# Substitutions in a nanobody directed at a DUF5626 family protein

The starting design is a 125-residue nanobody that sits against strands and loops of its target, a DUF5626 family protein. All structures and outcomes described here are computed, and none is measured experimentally.

Starting nanobody: QVQLQESGGGLVQAGGSLRLSCAASGHITDDYIFGWFRQAPGKEREFVGAILLLVDKTSYADSVKDRFTISRDNAKNTVYLEMNNLKPEDTAVYYCAAATIGAFSVMRPERYKYWGQGTQVTVSS

Target: MNYTTGSTMYLPYGSYTRKVTGTSIAVSMGFTAKTYVSKNTANTKITSATNPWGQAWLGSLDTPTLSRPSKKSAKVTSQFTNNVASTTVWVKGTIVENHKLVTTYFL

Predicted starting complex, target first:
């Protein structure tokens, strides 16, 4: 599995806005997540994902797009292209253990 | 809506150091990239380095790597280019440029919307 585990952020009860970002030598990408954490863990979720962005340091990126793999995760994806190859790159935020927002990425 | 002003250029002996400043006015947000470029007489404009404010990531051209450092002042809208161990081939007009985040590489001058007027750096042997 070729991905990196980035930051882990503590989430208090209630709603907050968090930035989810990943950076490599070639690409930086991110988005804004609004999180809601409930004592009833079934209600804990990412309520919105907005403002996808991407910056190529080497090569180029297609317009980044957001997706929601689950109610507790959000992902920004883009296509990275250089002189050799084109590959899918992504940054994902996932709520785990009710109080942790874990960033993972493949950049 | 963004204006850039470089300062700090001048004449310096080879092996010396110089710090350039790029003062930005207007509405600067964390999603801005600042790039440094240089142009010697008879040559095309050359990428020197860039900083993305949102994540404080920097990138440099190979020719200046380990000698040049880009930083910013958190209290000011100012980006710096610290140049150490200067060589005669570093002689050029240095330009600061700015744009918001985009899909194209930071090395491409065409992606930058705002440009300063330039400051001359001359490195004597």
């Amino acid at each position: 599995m070729n991905y990196t585990t980035g930051s882990t952020m503590y989430l208090p009860y209630g709603s907050y806005t968090r930035k989810v970002t990943g950076t490599s030598i070639a690409v930086s990408m991110g988005f804004t997540a609004k999180t809601y954490v409930s004592k009833n863990t079934a209600n804990t979720k990412i309520t919105s994902a907005t403002n996808p962005w991407g910056q190529a340091w080497l090569g180029s990126l297609d317009t980044p797009t957001l997706s929601r793999p689950s109610k507790k995760s959000a992902k920004v994806t883009s296509q990275f292209t250089n002189n050799v190859a084109s590959t899918t790159v992504w940054v994902k935020g996932t709520i785990v253990e009710n109080h942790k927002l874990v960033t993972t990425y493949f950049l | 809506q963004v204006q850039l002003q470089e300062s700090g250029g001048g004449l310096v002996q080879a092996g010396g150091s110089l710090r350039l400043s790029c003062a930005a006015s207007g509405h600067i947000t964390d999603d801005y990239i600042f790039g440094w470029f240089r142009q010697a007489p008879g040559k095309e404009r050359e990428f020197v380095g860039a900083i993305l404010l949102l994540v404080d990531k920097t990138s440099y051209a190979d020719s200046v790597k380990d000698r040049f450092t880009i930083s910013r002042d958190n209290a000011k809208n100012t980006v710096y280019l610290e140049m150490n161990n200067l060589k005669p081939e570093d002689t050029a007009v240095y330009y600061c440029a700015a744009a918001t985040i985009g899909a194209f590489s930071v090395m491409r001058p065409e992606r930058y919307k705002y440009w300063g007027q330039g400051t001359q750096v001359t490195v004597s042997s």

Numbering is sequential along each chain. The nanobody's CDR2 loop lies over target Trp53 and Trp57, CDR3 follows the target from Trp53 to Leu61, and CDR1 touches target Gln55. Each candidate is made from, and compared with, the best design so far, called the template.

## 1. Isoleucine 33 to valine

In CDR1, Ile33 rests against target Gln55. The substitution is predicted to be advantageous and enters the template. Valine keeps that contact with one carbon fewer, while binder Ser105 gains one with target Leu58. A small resettling of the loops may explain the benefit.

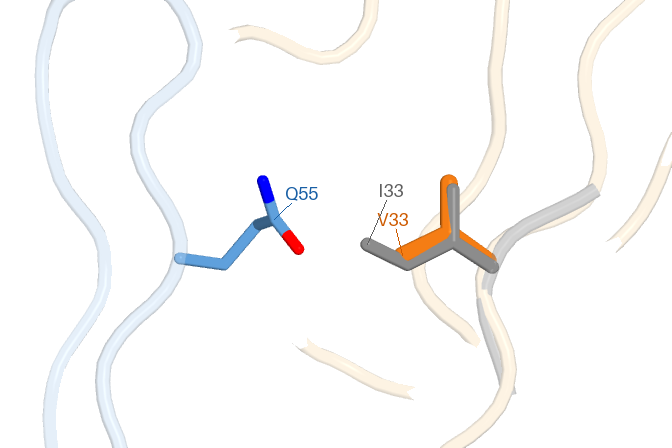
Isoleucine 33 (gray) to valine (orange), with target Gln55 (blue). Dashes in these pictures mark polar contacts in a single prediction; the text goes by what most predictions agree on, which may be fewer bonds.

## 2. Serine 105 to threonine

Ser105 in CDR3 hydrogen-bonds to the backbone of target Trp57, touches Leu58 and pairs its own backbone with Gly59. Threonine is expected to hurt and is not kept. The model gives no reliable pose; the added methyl group may crowd this closely fitted spot.

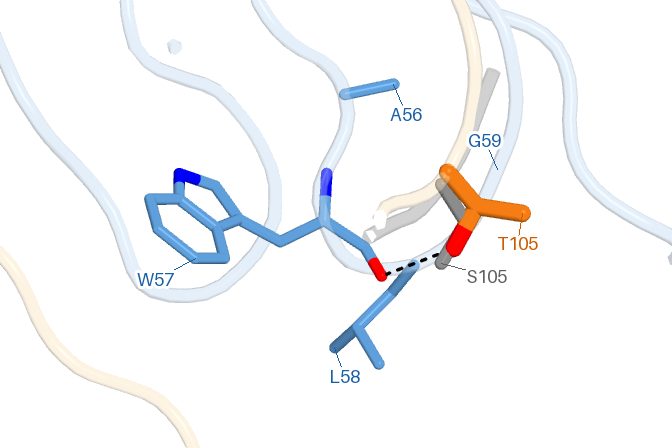
Serine 105 to threonine, with target Ala56 through Gly59.

## 3. Isoleucine 101 to phenylalanine

Ile101 in CDR3 lies on target Trp53, Gly54 and Gln55. The substitution is predicted to be severely damaging, so the template stands. The candidate cannot be placed with confidence, possibly because the aromatic ring is too bulky for this surface.

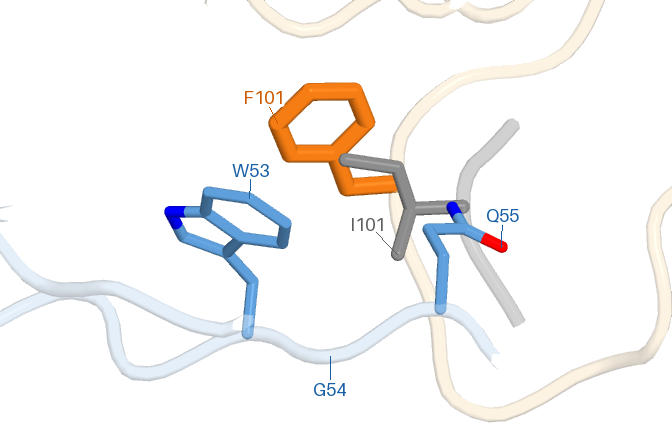
Isoleucine 101 to phenylalanine, with target Trp53, Gly54 and Gln55.

## 4. Valine 33 to isoleucine and lysine 57 to arginine

Binder Val33 touches target Gln55, while Lys57 in CDR2 contacts target Thr23 and Trp57 and hydrogen-bonds to the Ser24 backbone. The pair is expected to hurt greatly and is dropped. No dependable pose emerges. Undoing the earlier gain and introducing arginine's broader charged group could both contribute.

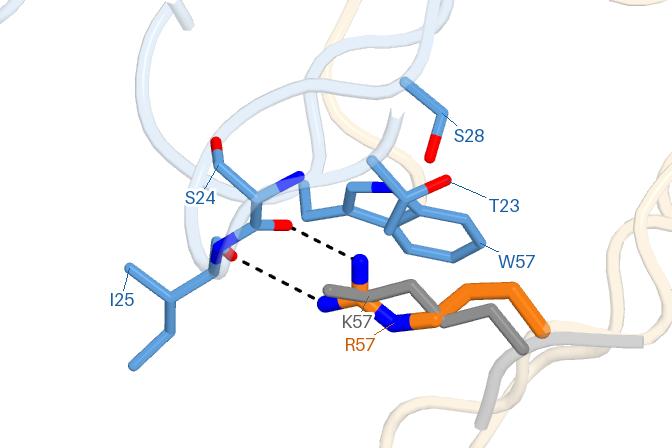
Lysine 57 to arginine, with target Thr23, Ser24 and Trp57.

## 5. Phenylalanine 104 to asparagine

Phe104 in CDR3 hydrogen-bonds to target Gln55 through its backbone. Asparagine is predicted to be helpful and is carried forward. The same bond persists, so the contacts do not explain the gain. A small polar group may simply suit a position where the ring had no target partner.

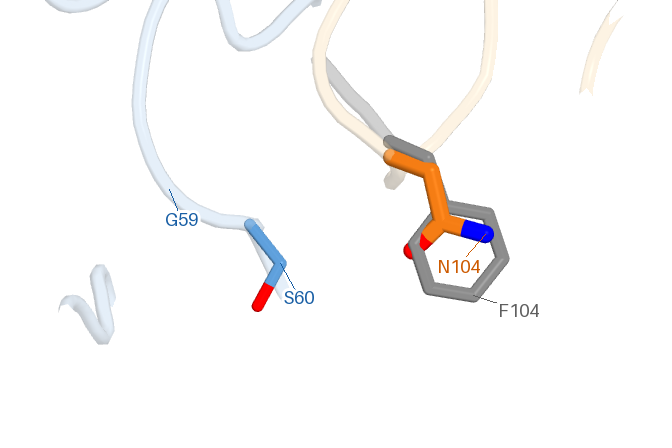
Phenylalanine 104 to asparagine, with target Gly59 and Ser60.

## 6. Isoleucine 101 to leucine

Binder Ile101 spans target Trp53, Gly54 and Gln55. Its isomer leucine is predicted to be harmful and is not adopted. Leucine still meets Trp53 and Gln55 but loses Gly54, suggesting that branching next to the backbone, at the beta carbon, matters to the fit.

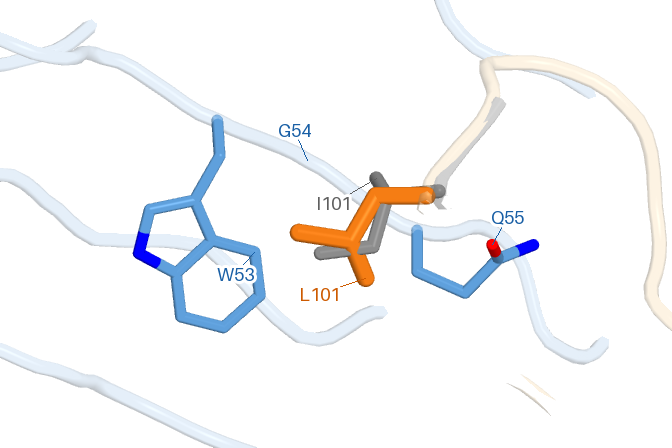
Isoleucine 101 to leucine, with target Trp53, Gly54 and Gln55.

## 7. Isoleucine 101 to leucine and alanine 103 to tyrosine

In CDR3, Ile101 covers target Trp53 through Gln55, and Ala103 shares a backbone hydrogen bond with target Leu61. The combination is predicted to be damaging and is set aside. Tyrosine keeps that bond and rests on target Leu61, Thr63 and Pro64, but leucine reaches only Trp53, and binder Val55 leaves target Thr21. The added packing apparently fails to offset these losses.

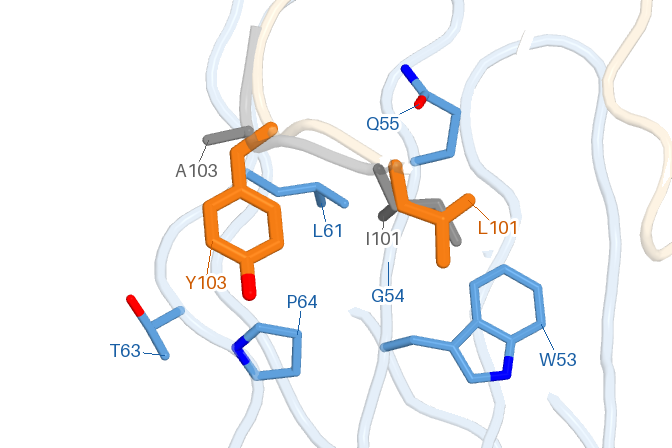
Alanine 103 to tyrosine and isoleucine 101 to leucine, with target Trp53, Leu61, Thr63 and Pro64.

## 8. Alanine 103 to threonine

Binder Ala103 meets target Leu61 only backbone to backbone. Threonine is expected to help and joins the template. It retains that bond, adds another to the Leu61 backbone and nestles against the same residue, plausibly because it offers both a hydroxyl and a methyl group. Elsewhere, binder Leu54 and Met107 pick up target Lys19 and Leu58, respectively, while binder Ser105 loses Leu58.

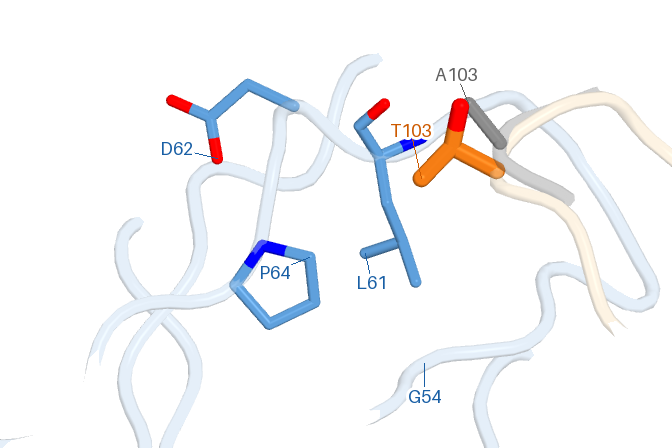
Alanine 103 to threonine, with target Gly54, Leu61, Asp62 and Pro64.

## 9. Leucine 52 to glutamine

Leu52 in CDR2 contacts target Trp53 and Trp57. Glutamine is predicted to be very harmful and is discarded. It keeps both contacts, touches target Gln55 and hydrogen-bonds to target Ser28. These additions do not account for the outcome, but burying a polar amide beside the aromatic rings may be costly.

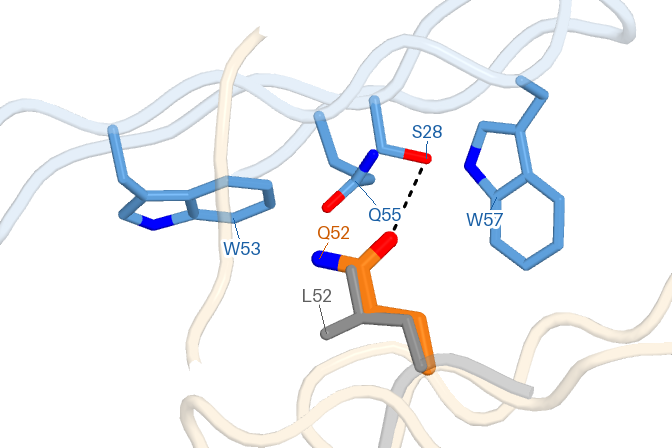
Leucine 52 to glutamine, with target Ser28, Trp53, Gln55 and Trp57.

## 10. Glycine 102 to tryptophan

The backbone of Gly102 in CDR3 hydrogen-bonds to target Gln55. Tryptophan is expected to hurt severely, and glycine stays. The resulting pose is uncertain. The loop probably runs too close to the target strand to accommodate so large a side chain.

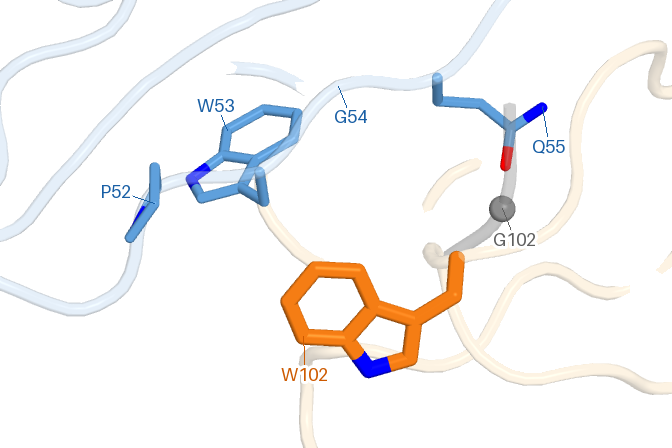
Glycine 102 to tryptophan, overlaid on the template's pose, with target Pro52 through Gln55.

## 11. Isoleucine 101 to glycine

This substitution removes the binder side chain lying across target Trp53, Gly54 and Gln55. It is predicted to be highly damaging and is not retained. No trustworthy placement is found. Lost nonpolar contact and a more flexible loop are both plausible causes.

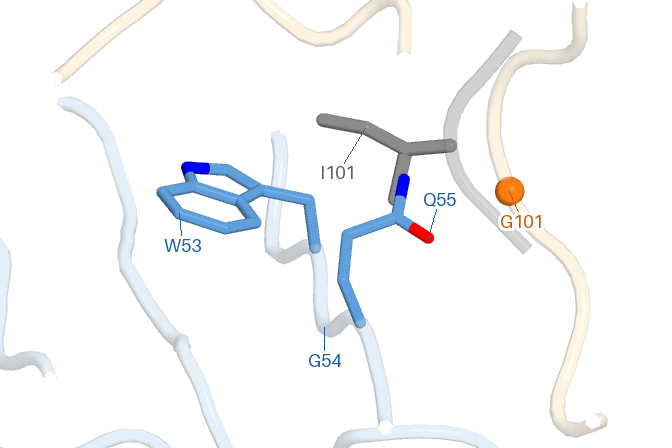
Isoleucine 101 to glycine, with target Trp53, Gly54 and Gln55.

## 12. Leucine 54 to valine and isoleucine 101 to phenylalanine

Leu54 in CDR2 touches target Lys19 and Trp53, and binder Ile101 touches target Trp53 through Gln55. Together the substitutions are predicted to be strongly harmful, leaving the template unchanged. Each new residue reaches only Trp53. Binder Thr103 loses its extra bond to target Leu61, although binder Leu52 and Ser105 gain target Gln55 and Leu58, respectively. Phenylalanine, unfavorable alone, is a likely contributor; valine's share is unknown.

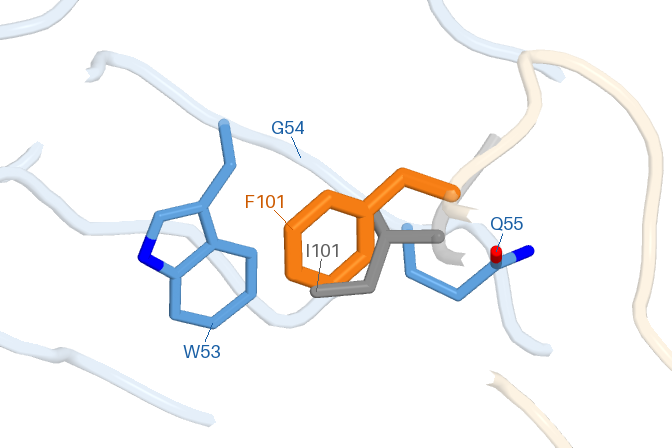
Isoleucine 101 to phenylalanine, with target Trp53 through Gln55.

## 13. Lysine 57 to methionine

In this template, binder Lys57 lies along target Thr23 and Trp57. Methionine is expected to hurt substantially and is not kept. It touches the same residues, so packing leaves the result unexplained. Lysine's charged amine may matter, perhaps through attraction to the tryptophan ring or nearby backbone oxygens.

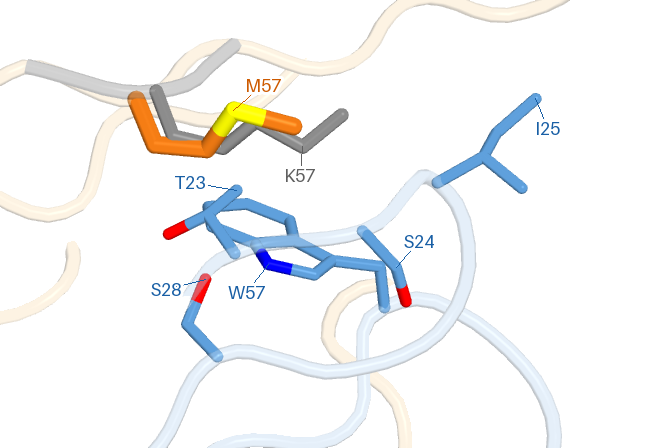
Lysine 57 to methionine, with target Thr23, Ser24 and Trp57.

## 14. Arginine 111 to asparagine

Arg111 in CDR3 hydrogen-bonds to target Gln55. The substitution is predicted to be very damaging, and arginine remains. Asparagine makes no consistent target contact, probably because it is too short. Binder Leu54 also loses target Lys19, and binder Met107 loses target Leu58.

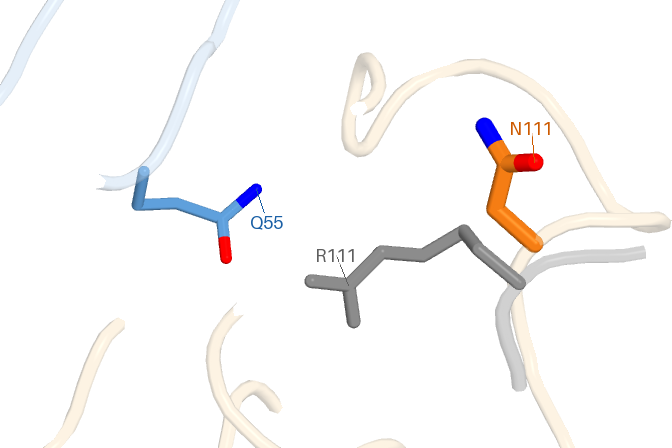
Arginine 111 to asparagine, with target Gln55.

## 15. Leucine 52 to aspartate and serine 105 to tyrosine

Binder Leu52 sits against target Trp53 and Trp57, while binder Ser105 hydrogen-bonds to the Trp57 backbone. This candidate is predicted to be severely harmful and is dropped. Its position on the target is unresolved. A buried charge at 52 or an oversized ring at 105 could be responsible, but their effects cannot be separated.

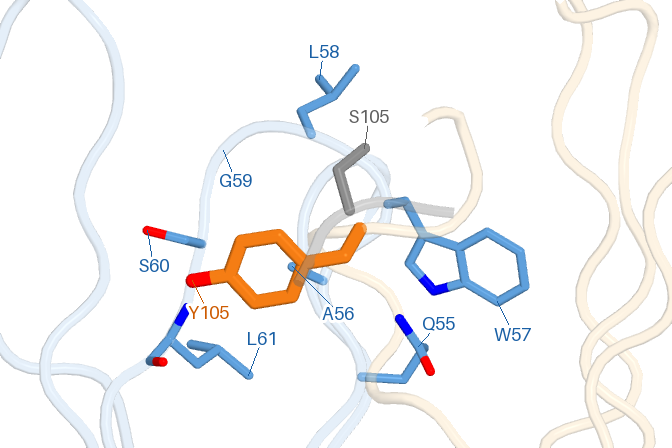
Serine 105 to tyrosine, overlaid on the template's pose, with target Gln55 through Leu61.

## 16. Lysine 57 to serine

The long side chain of binder Lys57 contacts target Thr23 and Trp57. Serine is expected to hurt, so lysine stays. Only the Trp57 contact survives, and binder Met107 loses target Leu58. Reach alone seems an insufficient explanation, since the longer methionine fares worse; both lack the amine.

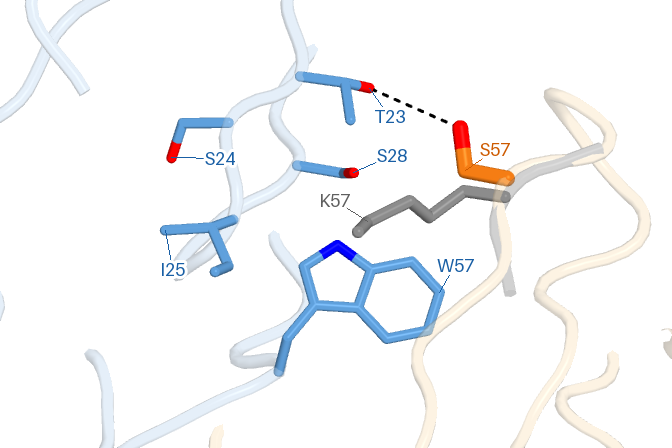
Lysine 57 to serine, with target Thr23, Ser24 and Trp57.

## 17. Isoleucine 51 to valine and isoleucine 101 to valine

Ile51 in CDR2 only grazes target Trp57, whereas binder Ile101 rests on target Trp53 through Gln55. The pair is predicted to be advantageous, and both enter the template. Val51 remains peripheral, and Val101 keeps Trp53 and Gln55 but not Gly54. Binder Gly102 gains a backbone hydrogen bond with target Gly54, while binder Thr103 loses its extra bond to target Leu61. A smaller beta-branched residue at 101 may let the backbones approach, though neither substitution is tested alone.

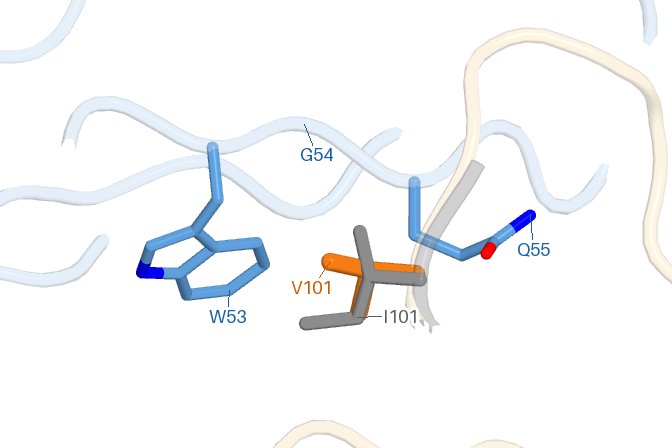
Isoleucine 101 to valine, with target Trp53, Gly54 and Gln55.

## 18. Valine 51 to aspartate

Binder Val51 has only marginal contact with target Trp57. Aspartate is predicted to be highly damaging and is not adopted. It is equally marginal, and binder Val55 gains target Ser28, so the interface offers little explanation. Position 51 usually faces a nanobody's core, where a charge could disturb the support for CDR2.

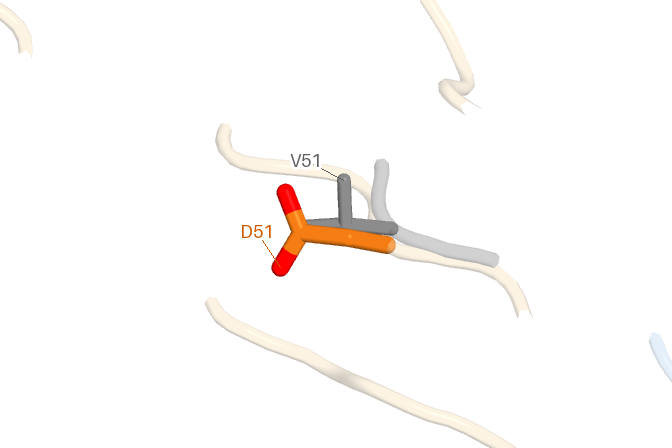
Valine 51 to aspartate, with no target residue near enough to draw.

## 19. Arginine 111 to proline

Binder Arg111 supplies a hydrogen bond to target Gln55. Proline is expected to hurt greatly, and the template stands. Like asparagine, it forms no lasting target contact, which points to the missing bond as a shared cause. Its ring may also distort CDR3.

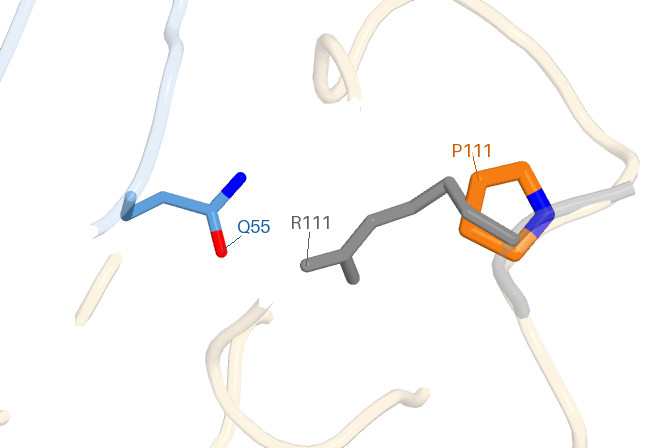
Arginine 111 to proline, with target Gln55.

## The resulting design

Candidate 17 is the best overall, with a confidently modelled interface and a large predicted advantage over the start. It carries isoleucines 33, 51 and 101 to valine, alanine 103 to threonine and phenylalanine 104 to asparagine. Its model also shows a salt bridge between binder Asp30 and target Lys19, and the hydrogen bond from binder Lys57 to the target Ser24 backbone.

Final nanobody: QVQLQESGGGLVQAGGSLRLSCAASGHITDDYVFGWFRQAPGKEREFVGAVLLLVDKTSYADSVKDRFTISRDNAKNTVYLEMNNLKPEDTAVYYCAAATVGTNSVMRPERYKYWGQGTQVTVSS

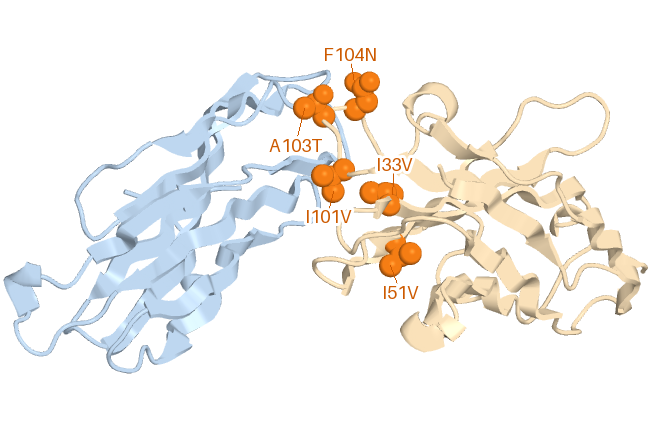
The final complex, with the target pale blue, the binder pale orange and side chains that differ from the start as orange spheres.

## What this target wants from a binder

The predictions favor an interface centered on target Trp53, Gln55 and Trp57. In CDR2, nonpolar Leu52, Leu54 and Val55 cover the tryptophans, with lysine preferred at 57 and a hydrophobic residue at 51. Target Gln55 is best served by a compact valine at binder position 33 and the long hydrogen-bond donor arginine at 111.

In CDR3, the models favor modest side chains that let the backbone hydrogen-bond along the target: a beta-branched nonpolar residue at 101, glycine at 102, threonine at 103, asparagine at 104 and serine at 105. They argue against aromatic bulk at binder positions 101 and 102, leucine or glycine at 101, enlarging 105, polar or charged groups at 51 and 52, and replacing Lys57 or Arg111. Extra contacts alone do not ensure better predicted binding.